Editing a minibinder against the KHA domain of rice AKT2

The target is the KHA domain of the potassium channel AKT2 from Oryza sativa subsp. japonica. Its binding site combines a partly hydrophobic helix with neighbouring strands and loops.

Target sequence: RVSIYRGHPFVRNRSSEAGKLINLPGTMEEFRIIIEEKLKVDARKTLIMNDEGAEIDSIDVIRDNDKLFIVTEEHMTAVASMDSVSGS

Starting minibinder, 66 residues: SEREAAERIFREAENPEKIETSQGLLRLLNKLAHILHRSRSPGLRRRARAALEELLAVYEERERQQ

Predicted complex (target, then binder):
Amino acid sequence: RVSIYRGHPFVRNRSSEAGKLINLPGTMEEFRIIIEEKLKVDARKTLIMNDEGAEIDSIDVIRDNDKLFIVTEEHMTAVASMDSVSGS
Amino acid sequence: SEREAAERIFREAENPEKIETSQGLLRLLNKLAHILHRSRSPGLRRRARAALEELLAVYEERERQQ
Repeated sequence: RVSIYRGHPFVRNRSSEAGKLINLPGTMEEFRIIIEEKLKVDARKTLIMNDEGAEIDSIDVIRDNDKLFIVTEEHMTAVASMDSVSGS
Repeated sequence: SEREAAERIFREAENPEKIETSQGLLRLLNKLAHILHRSRSPGLRRRARAALEELLAVYEERERQQ
């Protein structure tokens, strides 16, 4: 199982969301469907990242209990507006 | 070097017409975010922020046209 969060891992206010625990599917396409359903986003307009900001584009590199960040364009605006160590 | 890598990313950001997909633009935005977040050079951080803001405007314009 993995946890998915809306937001860029560099923006501290992401911690205000608890995240969603999901069963990891067998393919990235199935994962994108789950992301759209659970987070109400267009998965074709997202990136999936680990907590260091590295893109994940293969299901095979995701391990149990990983925290995954689902990032949209609005989250990039937040990165541009905020200091990386301060998210108040 | 860090500066050489950043300059390649800035050059990519200056030519967004070469990027065909929303995810491709987001990947470039993320590269700029890494410079802004991790670089110890204030000059590189300032350039990364400016490039990020400009590229976001390109992204948003493409979304309106689709």

The binder's second helix lies across target Phe10, Leu47, Met49 and the loop around Gly53. Its third helix meets the target helix bearing Glu73, Met76, Thr77 and Ala80. All structures and changes in binding described here are predictions, not measurements. Each variant is compared with the baseline, the best design so far.

The first variant changes binder arginine 38 to serine. The arginine hydrogen bonds to the backbone of target Glu52. The edit is predicted to be tolerated but brings no gain, so the baseline stays. Serine only grazes target Val85, and new contacts nearby may offset the lost bond.

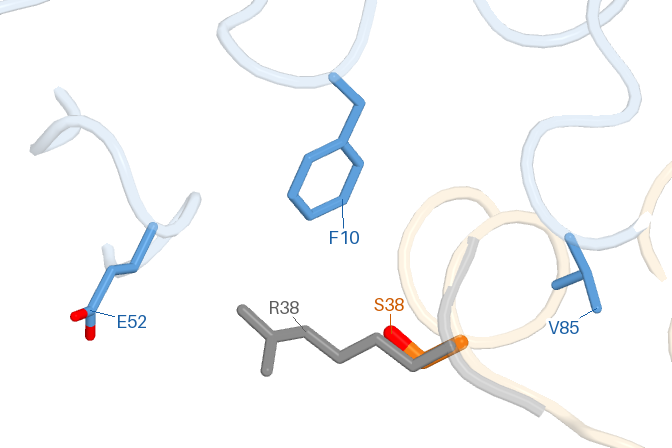
Arginine 38 to serine, with the old side chain in gray, the new one in orange, and target Phe10, Glu52 and Val85 in blue. These views use one predicted model apiece and draw its polar contacts as dashes; the text goes by what most predictions agree on, which may be fewer bonds.

The next edit is histidine 34 to aspartate. This histidine rests against target Phe10 and Gly53 and hydrogen bonds to the glycine's backbone. Predicted affinity falls sharply, and the edit is dropped. Aspartate scarcely reaches Phe10, suggesting that a short, charged group cannot replace a ring that both packs and bonds.

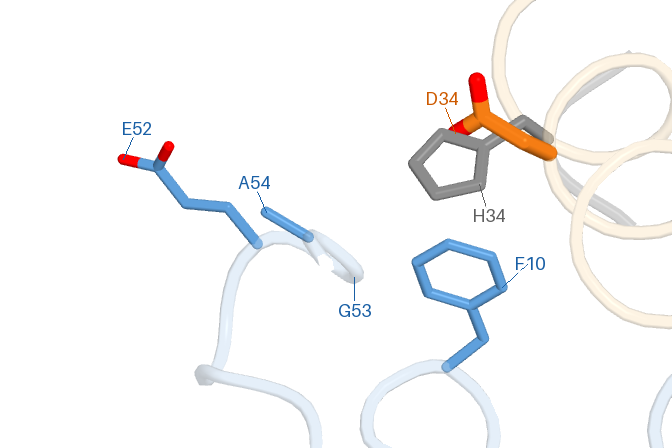
Histidine 34 to aspartate, with target Phe10, Glu52, Gly53 and Ala54.

Asparagine 30 to arginine comes together with glutamate 60 to arginine. The asparagine touches target Met49 and Met76 and hydrogen bonds to His8 and the Gly53 backbone, while the glutamate sits near the like charge of target Glu73. The pair ranks level with the baseline and is not kept. Binder Arg60 forms a salt bridge with Glu73 and a hydrogen bond to target Thr77. Binder Arg30 reaches target Leu47 and Glu55 but leaves His8 and Met76. A gain and a loss may be cancelling.

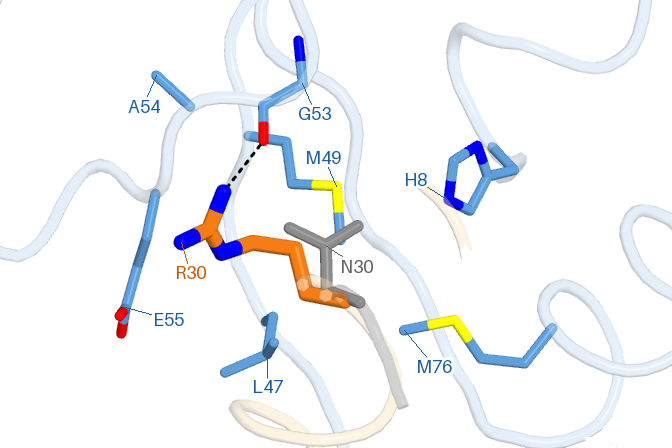
Asparagine 30 to arginine, with target residues including His8, Met49, Gly53 and Met76.

Another variant changes glutamate 53 to lysine, at a binder position that just brushes target Ala80. It ranks slightly higher and becomes the baseline. Lysine makes the same marginal contact, so the contacts do not explain the gain.

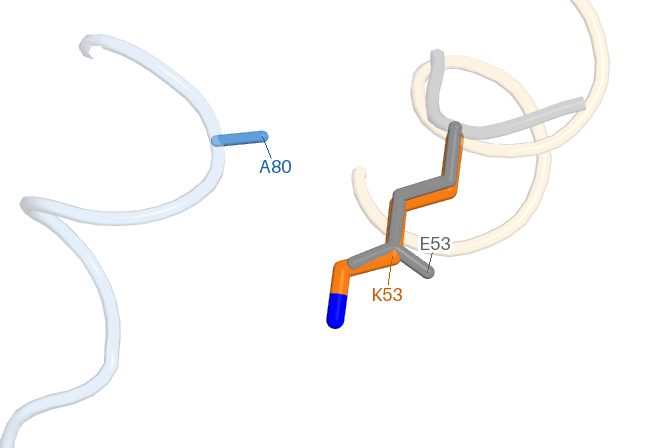
Glutamate 53 to lysine, with target Ala80.

Leucine 56 to isoleucine alters a third-helix residue lying against target Glu73, Met76 and Thr77. Predicted affinity rises slightly, and the edit is carried forward. Isoleucine keeps those partners, and binder Leu52 now meets target Val79. The different branching may let the helices settle together better.

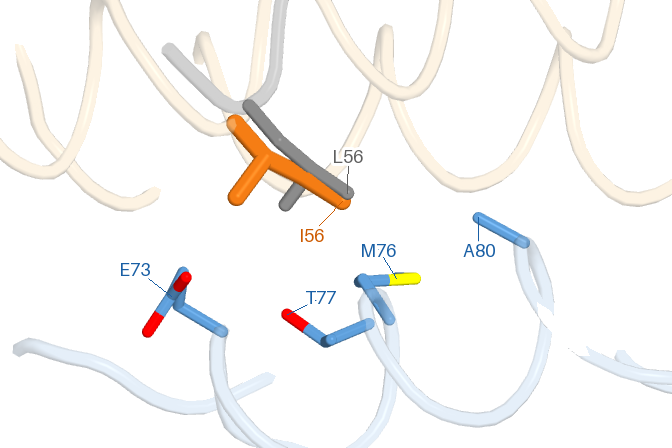
Leucine 56 to isoleucine, with target Glu73, Met76, Thr77 and Ala80.

Against those same target residues, the next edit is isoleucine 56 to threonine. This variant ranks far lower, so isoleucine stays. Threonine retains Glu73 but loses Met76 and Thr77. Since both side chains branch at the beta carbon, the position probably depends on nonpolar bulk, which branching alone cannot supply.

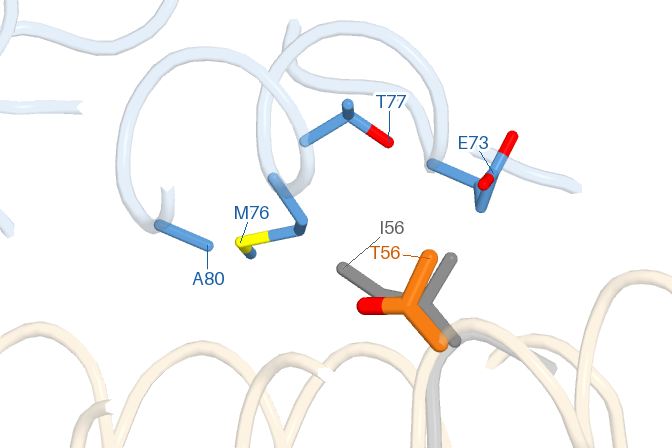
Isoleucine 56 to threonine, with target Glu73, Met76, Thr77 and Ala80.

Arginine 27 to histidine is paired with histidine 37 to valine. The arginine lies on target Leu47 and forms a salt bridge with Glu55, and the original histidine touches target Phe10. Predicted affinity is essentially unchanged, and neither edit is kept. Binder His27 hydrogen bonds to Glu55 and Val37 still touches Phe10, so each may preserve enough of its predecessor's role.

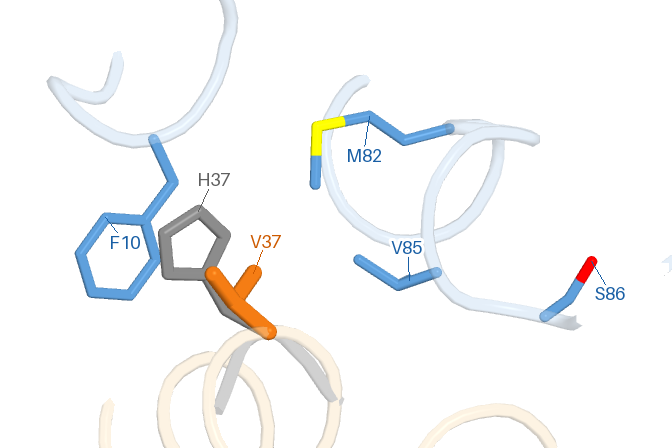
Histidine 37 to valine, with target Phe10, Met82, Val85 and Ser86.

Alanine 33 to tyrosine replaces a methyl group that sits against target Phe10. The edit is predicted to be severely damaging and is discarded. No reliable bound arrangement emerges, so new contacts cannot be assigned. The ring plausibly needs more room than this spot offers.

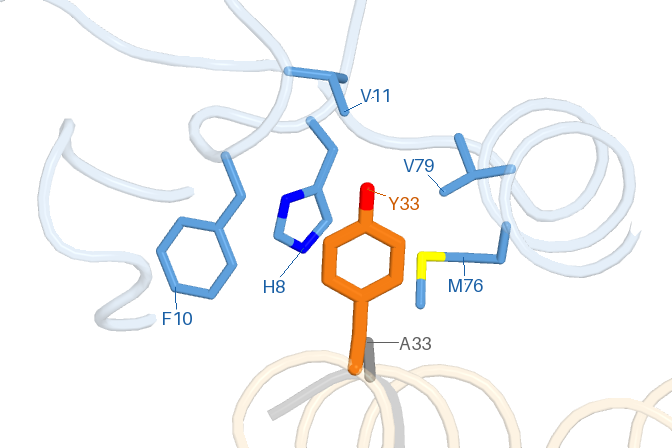
Alanine 33 to tyrosine, with target His8, Phe10, Val11, Met76 and Val79.

The following variant changes glutamine 23 to leucine. The glutamine touches target Arg44 and hydrogen bonds to the Thr46 backbone. The ranking hardly moves, and the baseline stands. Leucine rests on target Leu47 instead, apparently trading a polar contact for a hydrophobic one of similar value.

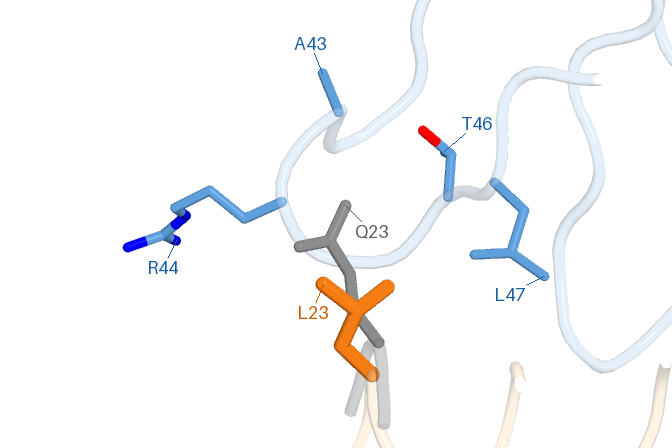
Glutamine 23 to leucine, with target Ala43, Arg44, Thr46 and Leu47.

Glutamate 14 to alanine affects a first-helix residue with no lasting target contact. The edit is neutral in silico and is not retained. Alanine also stays clear of the target, which likely explains the result, although binder His37 picks up contacts near the end of the target chain.

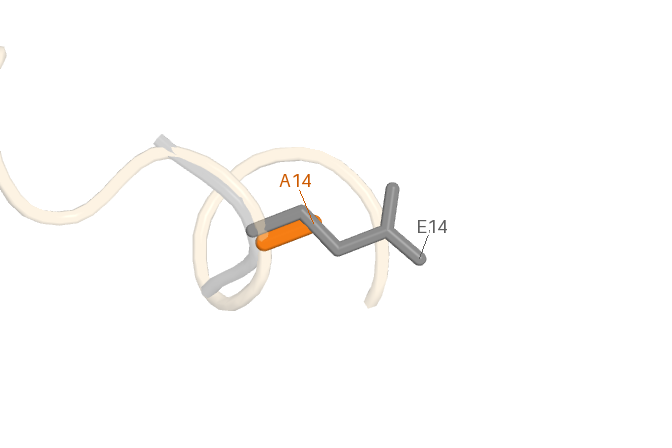
Glutamate 14 to alanine, with no target residue near enough to be drawn.

Next comes tyrosine 59 to threonine, where the binder's ring leans on target Glu73. The variant underperforms in silico and is set aside. Threonine still touches Glu73, but contacts shift elsewhere: binder Leu26 exchanges target Lys45 and Glu73 for Thr72, and binder Leu36 loses target Val79. The larger ring may help seat the binder.

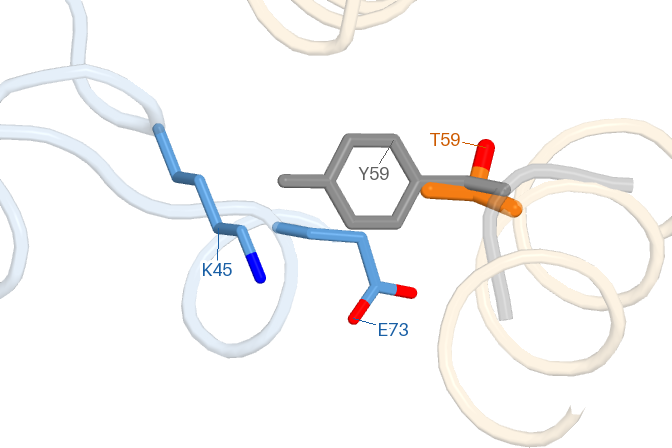
Tyrosine 59 to threonine, with target Lys45 and Glu73.

Leucine 29 to methionine is combined with leucine 52 to methionine. The former leucine touches target Met76, and the latter Val79 and Ala80. This variant outperforms the baseline in silico and replaces it. Both methionines keep these contacts, and binder Met52 also reaches Met76. Long, flexible side chains may fit this hydrophobic patch more closely, though neither edit can be credited alone.

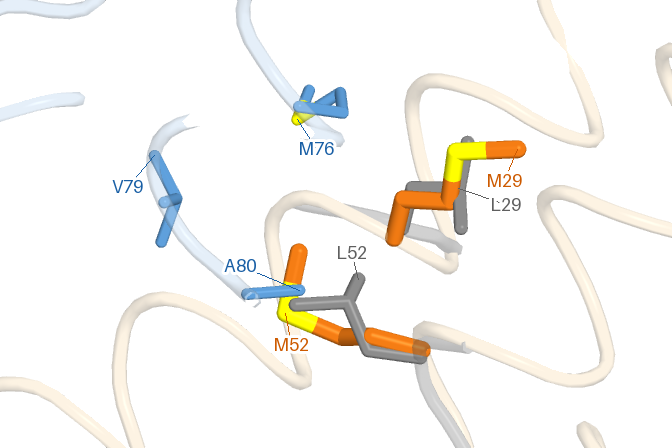
Leucines 29 and 52 to methionine, with target Met76, Val79 and Ala80.

Asparagine 30 to serine accompanies alanine 33 to leucine. The asparagine links target His8, Met49, Gly53 and Met76, while the alanine touches Phe10. Predicted affinity falls steeply, and the pair is rejected. Serine keeps His8 and Met49 but loses Met76 and the Gly53 bond. Leucine meets target His8, Val11, Met76 and Val79, and binder His34 also loses its bond to Gly53. Lost hydrogen bonds, crowding by leucine, or both could be responsible.

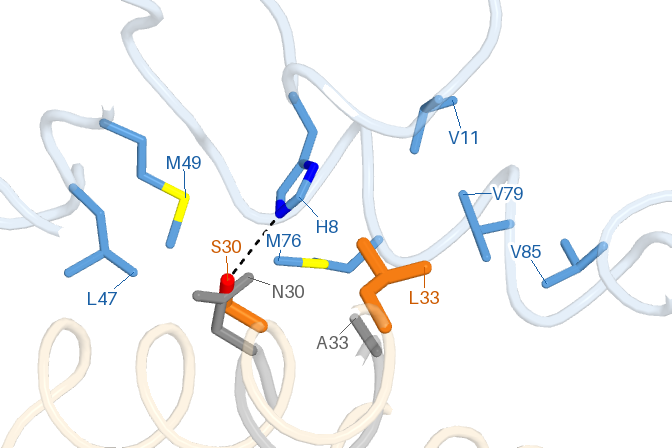
Asparagine 30 to serine and alanine 33 to leucine, with target residues including His8, Val11, Met49, Met76 and Val79.

Asparagine 30 to arginine is now made alone, with the asparagine again contacting target His8, Met49, Gly53 and Met76. The variant ranks far lower and is not adopted. It yields no dependable model of the complex, perhaps because arginine is hard to accommodate here. Its earlier tolerance could reflect compensation by binder Arg60, but the baseline has also changed since then.

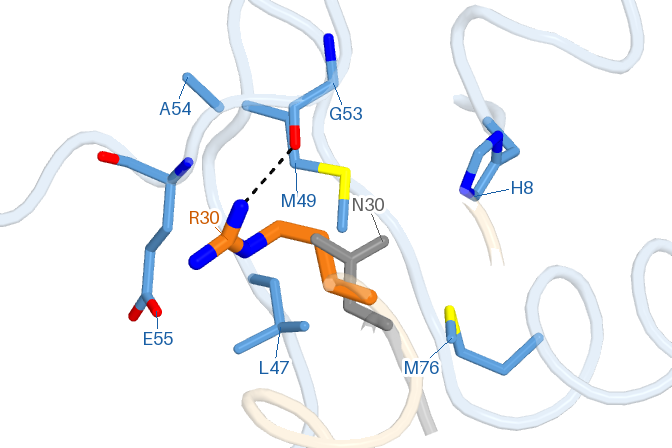
Asparagine 30 to arginine alone, with target residues including His8, Met49, Gly53 and Met76.

The best design carries glutamate 53 to lysine, leucine 56 to isoleucine, and leucines 29 and 52 to methionine. It ranks far higher than the starting design, and its interface is modelled with confidence.

Final sequence: SEREAAERIFREAENPEKIETSQGLLRLMNKLAHILHRSRSPGLRRRARAAMKELIAVYEERERQQ

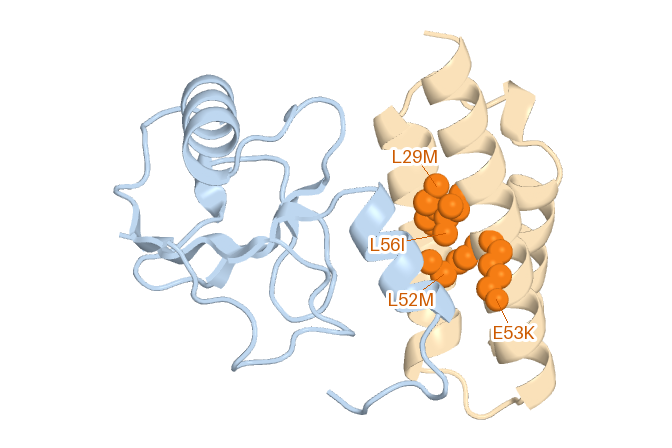
The whole final complex, with the target in pale blue, the binder in pale orange, and side chains that differ from the start as orange spheres.

The predictions favor a binder that covers target Met76, Thr77, Val79 and Ala80 with substantial nonpolar side chains: methionines together at binder positions 29 and 52, and isoleucine at 56. Tyrosine at 59 is preferred beside target Glu73, and lysine at 53 has a small, unexplained advantage. Around target His8, Phe10 and Gly53, they favor the hydrogen bonding of binder Asn30 and His34, with a small alanine at 33.

Binder positions 14, 23, 27, 37 and 38 appear more forgiving, at least toward the replacements tried. The changes the predictions warn against are threonine at 56 or 59, aspartate at 34, tyrosine at 33, arginine alone at 30, and serine at 30 combined with leucine at 33.